# Editing a minibinder against bacterial L-serine ammonia-lyase

The target, bacterial L-serine ammonia-lyase (possibly one domain of it): MISAFDIFKIGIGPSSSHTVGPMNAGKCFIDRLIDSGDLPRTTRITVDLYGSLSLTGKGHATDTAIIMGLAGNTPQDVNIDSIPAFIQEVARSSRLSGAGGAHVVDFPVADSILFHAETLARHENGMRITAWNGQTPLLHKTYYSIGGGIIVEEEPFAQSHDVEKSERYHDH

The starting 77-residue binder: GSSSSRFYYYFIFTRETIEAGREAMKRGKTPEQYRRDSLADVEARLAAAGLPPLSPANLARFEAAMPRRLRIIERLQ

The site centres on a target strand running through Ile150, Ile151, Val152 and Glu153. The binder lays its own strand alongside, joined by backbone hydrogen bonds, while its loops and helices meet the surrounding surface. All structures and outcomes here are computed, not measured.

## 1. Y10H

Problem: What does Y10H do to affinity for the target?

Solution: It raises predicted affinity and becomes the running best. On the binder's strand, Tyr10 hydrogen-bonds to target Arg32. His10 bonds to target Glu153 instead, keeps the contact with Cys28 and settles against Ile151 as the pose shifts. The smaller polar ring seems to suit this partly acidic spot.

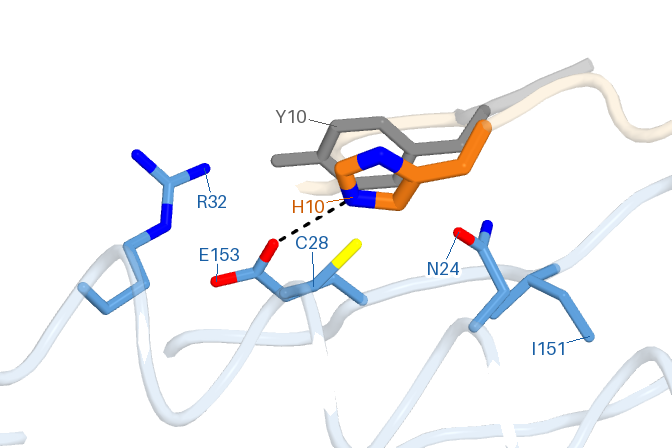
Y10H near target Cys28, Arg32 and Glu153, with the old side chain gray, the new one orange and target residues blue. Only one of the repeated predictions is pictured each time, with dashes for its possible hydrogen bonds; only those that persist from model to model count as bonds in the text.

## 2. G1Q

Problem: With G1Q, would the binder hold on more firmly?

Solution: No, the predicted hold is about the same, and the edit is dropped. At the binder's tip, Gly1 has no steady partner, and glutamine only grazes target Phe157.

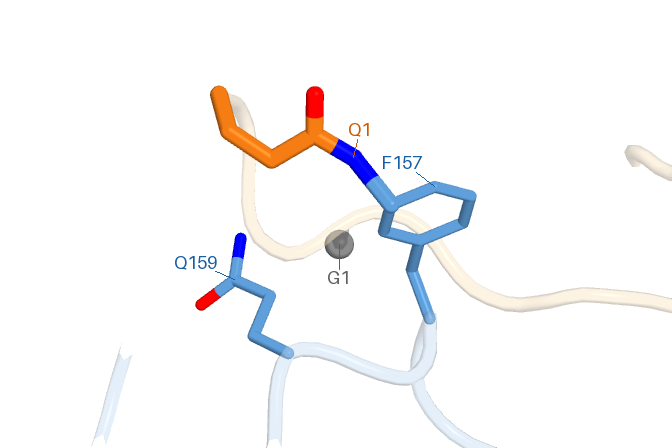
G1Q near target Phe157 and Gln159, with the old binder laid onto the new pose.

## 3. G50Y and R75L

Problem: Does the mutant with G50Y and R75L bind more tightly than the running best?

Solution: No, modelled binding is weaker. Binder loop position 50 keeps its backbone hydrogen bond to target Arg122, while position 75, in the third helix, trades target Met1 for Ile7. These contacts do not explain the decline, and either edit could be responsible.

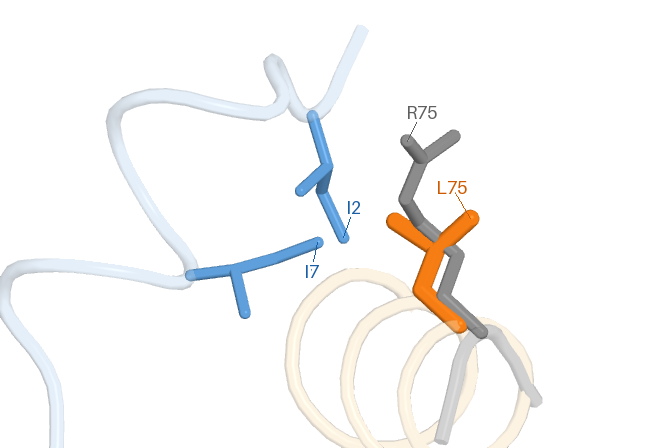
R75L near target Ile2 and Ile7, with the old binder superimposed.

## 4. F7K and I12W

Problem: What do F7K and I12W do to affinity?

Solution: They greatly reduce predicted affinity. Binder Phe7 lies against target Arg122, Val152 and Glu154, and binder Ile12, just past the strand, against Val20, Asn24 and Gly149. The mutant cannot be placed reliably, so its contacts are unknown. Lysine may repel Arg122, or tryptophan may be too bulky.

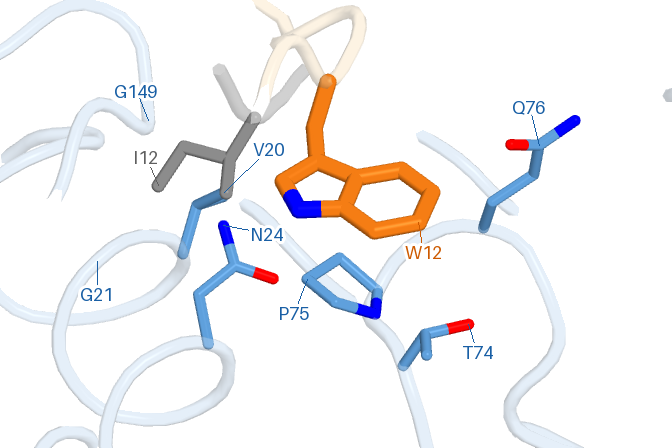
I12W near target Val20, Asn24 and Gly149.

## 5. Y8R

Problem: Would Y8R give the binder a firmer hold?

Solution: Yes, the computed hold is firmer, and Y8R joins Y10H in the running best. Like tyrosine, binder Arg8 touches target Glu153 and pairs with its backbone. An acidic strand may welcome the positive charge. However, Arg8 also approaches the like-charged target Arg32, and the shifted binder loses its Ser5 hydrogen bond to target Glu154, so the contacts leave the gain partly unexplained.

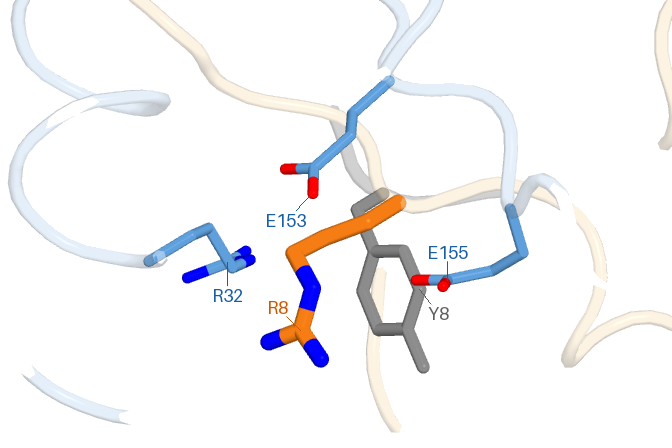
Y8R near target Arg32, Glu153 and Glu155.

## 6. S2P

Problem: Does the S2P mutant bind more tightly than the running best?

Solution: No, predicted binding is essentially unchanged. Binder Ser2 only brushes target Glu164, and proline finds no lasting contact, so little seems to be at stake here.

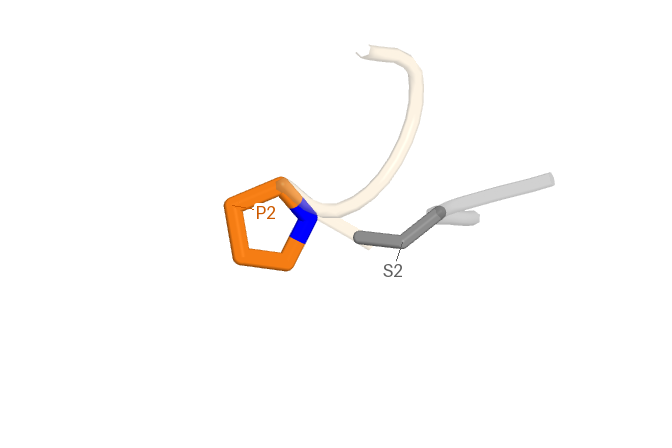
S2P with the old binder superimposed and no target residue close enough to draw.

## 7. G1P and I12A

Problem: How do G1P and I12A affect affinity?

Solution: They lower modelled affinity. Binder Pro1 merely skims target Glu164. Binder Ala12 retains the backbone bond to target Gly149 but no longer reaches Val20, and the pose shifts. Losing that hydrophobic contact is a plausible cause, though neither edit is tested alone.

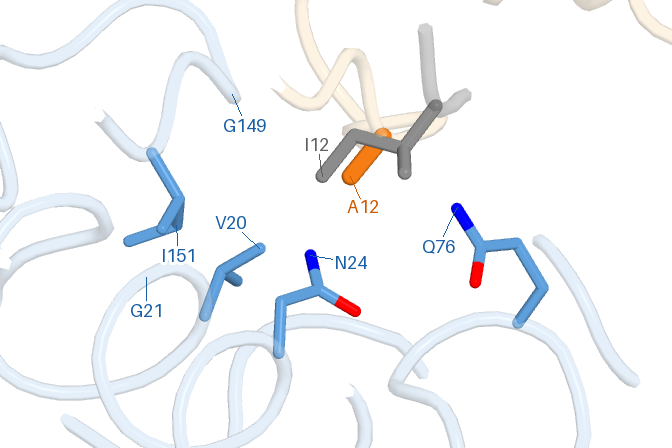
I12A near target Val20, Asn24 and Gly149.

## 8. F7L and I18F

Problem: Would F7L with I18F strengthen the hold?

Solution: No, it is expected to stay about the same, and neither edit is kept. Binder Leu7 meets the same target residues as phenylalanine, suggesting that another hydrophobic side chain can serve. Phe18, in the binder's first helix, gains target Phe8, but in the shifted pose binder Phe13 and Leu51 lose target Gln76 and Val152, respectively. The changes may cancel.

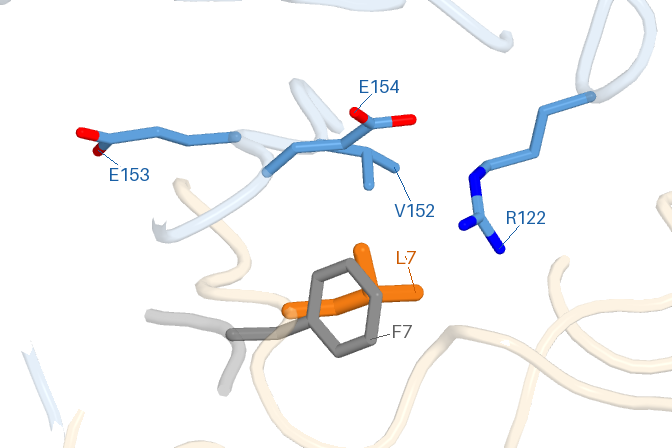
F7L near target Arg122, Val152 and Glu154.

## 9. F7Y and H10R

Problem: Is binding tighter with F7Y and H10R than in the running best?

Solution: No, it is predicted to be weaker. Binder Tyr7 hydrogen-bonds to target Arg122 but leaves Val152. Binder Arg10 keeps its backbone pairing with target Ile151, yet loses histidine's packing there and its hydrogen bond to Glu153. Either loss may matter, and a new salt bridge from binder Arg8 to Glu153 apparently does not compensate.

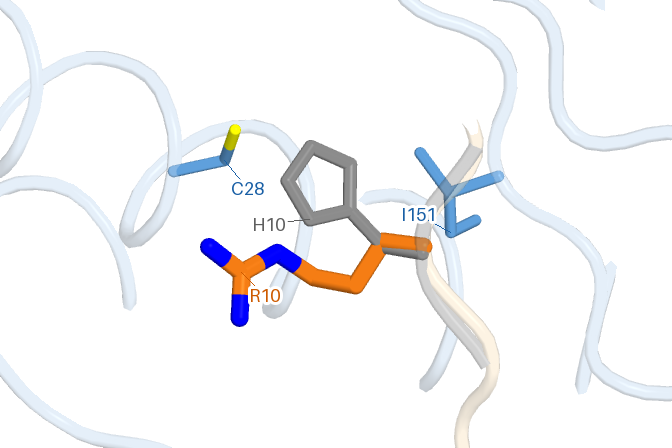
H10R near target Cys28 and Ile151, with the old binder superimposed.

## 10. F11L

Problem: What does F11L do to affinity?

Solution: It sharply reduces computed affinity. Phe11, on the binder's strand, rests on target Ile150, whereas leucine makes only glancing contact with Gly148, Gly149 and Ile150. The pose shifts, and binder Arg8 loses its packing against target Glu153. The broad ring probably covers this surface in a way that leucine cannot.

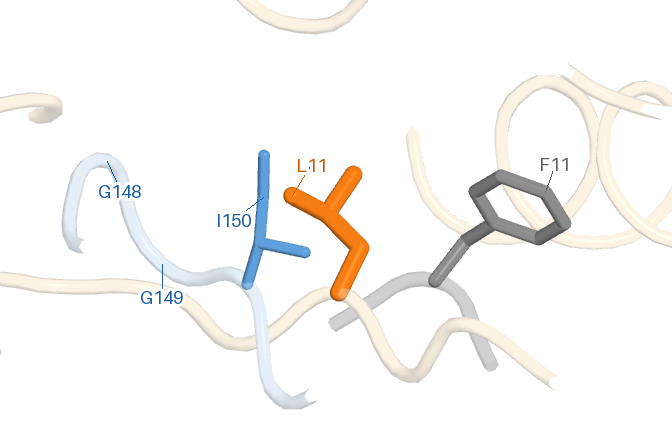
F11L near target Gly148, Gly149 and Ile150.

## 11. T17N and L51F

Problem: With T17N and L51F, would the binder hold on more firmly?

Solution: Yes, the predicted hold is firmer, and both edits enter the running best. Binder loop residue Leu51 touches target Arg122, Ile146 and Val152; phenylalanine keeps these and adds His123 and Tyr144. As the pose shifts, binder Ala49 also meets Ile146. In the first helix, binder Asn17 has less contact with target Gly148 than threonine does. Fuller packing by the ring could explain the gain, but the edits are not separated.

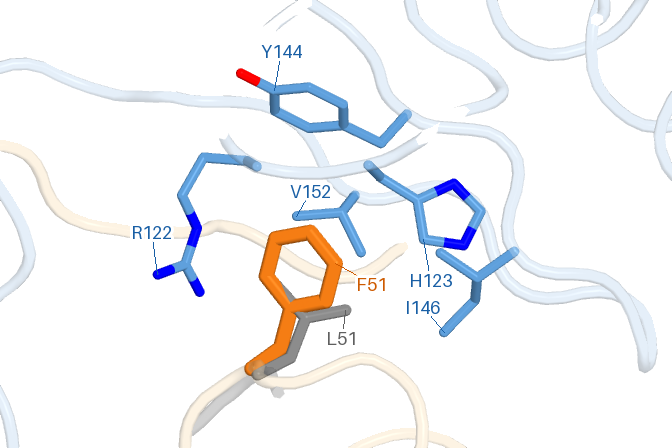
L51F near target Arg122, His123, Tyr144, Ile146 and Val152, with the old binder superimposed.

## 12. F13I and N17G

Problem: Does the mutant with F13I and N17G bind more tightly?

Solution: No, modelled binding is much the same, and the running best stands. Binder loop position 13 swaps target Gln76 for Ile10, and Gly17 gives up a faint contact with target Gly148. Binder Glu16 gains a hydrogen bond to target Ser16, in what looks like an even trade overall.

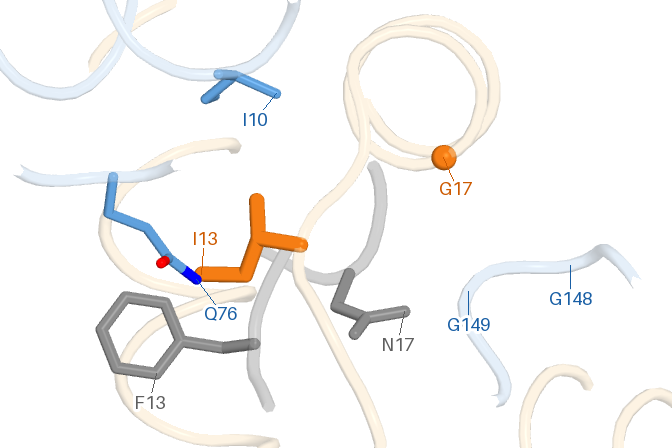
F13I and N17G near target Ile10, Gln76 and Gly148.

## 13. Y9V

Problem: How does Y9V affect affinity?

Solution: It lowers predicted affinity. Tyr9, in the binder's strand, leans on target Val152, while valine scarcely reaches Ile150 and Ile151. Binder Phe11 also loses target Ile150. Although valine suits strands, it appears too short here, and the tyrosine may help position Phe11.

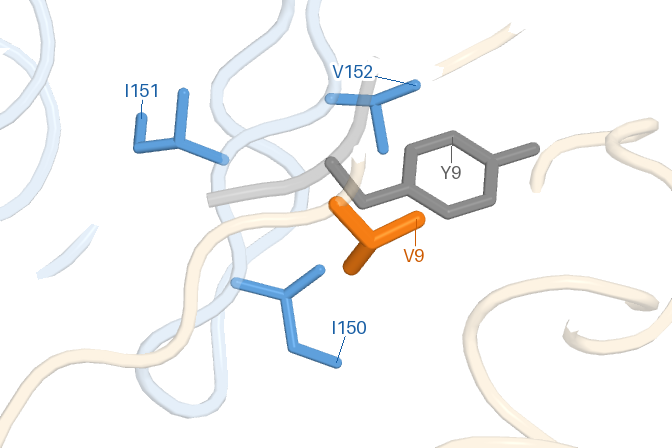
Y9V near target Ile150, Ile151 and Val152.

## 14. S5T

Problem: Would S5T make the hold firmer?

Solution: No, the computed hold is about as before. At the start of the binder's strand, Ser5 now only brushes target Glu155, Pro156 and Phe157, so threonine's lack of steady contact probably costs little.

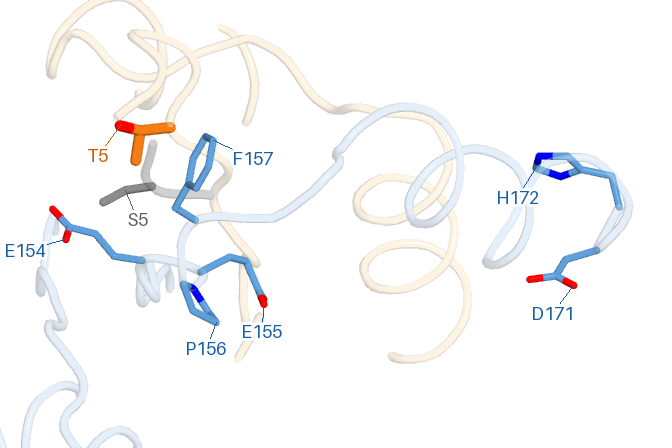
S5T near target Glu155, Pro156 and Phe157.

## 15. N17Q

Problem: Does the N17Q mutant bind more tightly than the running best?

Solution: No, predicted binding is essentially unchanged, and binder Asn17 stays. The longer glutamine hydrogen-bonds to the backbone of target Gly148, but that bond may simply replace one with water.

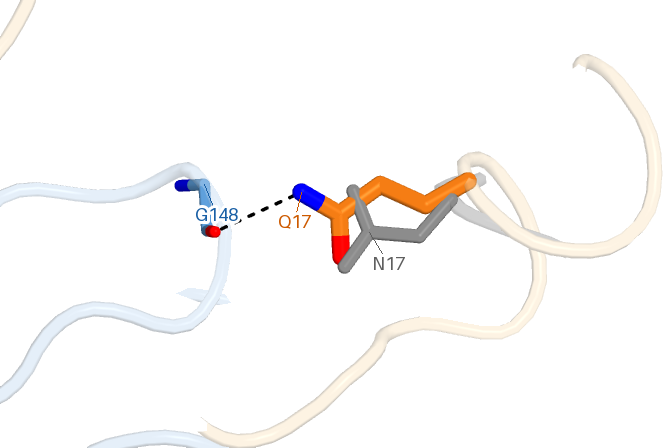
N17Q near target Gly148, with the old binder superimposed.

## What the target asks of a binder

The overall best carries Y8R, Y10H, T17N and L51F: GSSSSRFRYHFIFTRENIEAGREAMKRGKTPEQYRRDSLADVEARLAAAGFPPLSPANLARFEAAMPRRLRIIERLQ

It is predicted to bind far better than the start, with a confidently modelled interface.

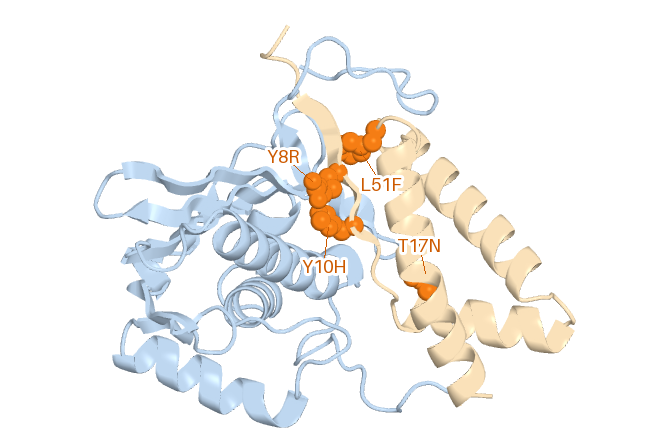
The final complex, with the target pale blue, the binder pale orange and side chains that differ from the start as orange spheres.

The predictions favor a binder whose residues 6, 8, 10 and 12 pair with the backbone of target Glu155, Glu153, Ile151 and Gly149. Along that stretch they prefer histidine at 10, bonded to target Glu153, and arginine at 8, which forms a salt bridge with target Glu155 in the final model.

They also favor aromatic cover for the target's hydrophobic surface: binder Phe11 on Ile150, Tyr9 on Val152 and, judging from a paired edit, Phe51 beside Tyr144 and Ile146. Paired edits likewise suggest a hydrophobic side chain at binder position 7 and one of isoleucine's size at 12.

The models argue against shrinking binder residue 9 or 11, and against the pairs F7K with I12W, F7Y with H10R, G1P with I12A, and G50Y with R75L. Single edits at binder positions 1, 2, 5 and 17 make little predicted difference.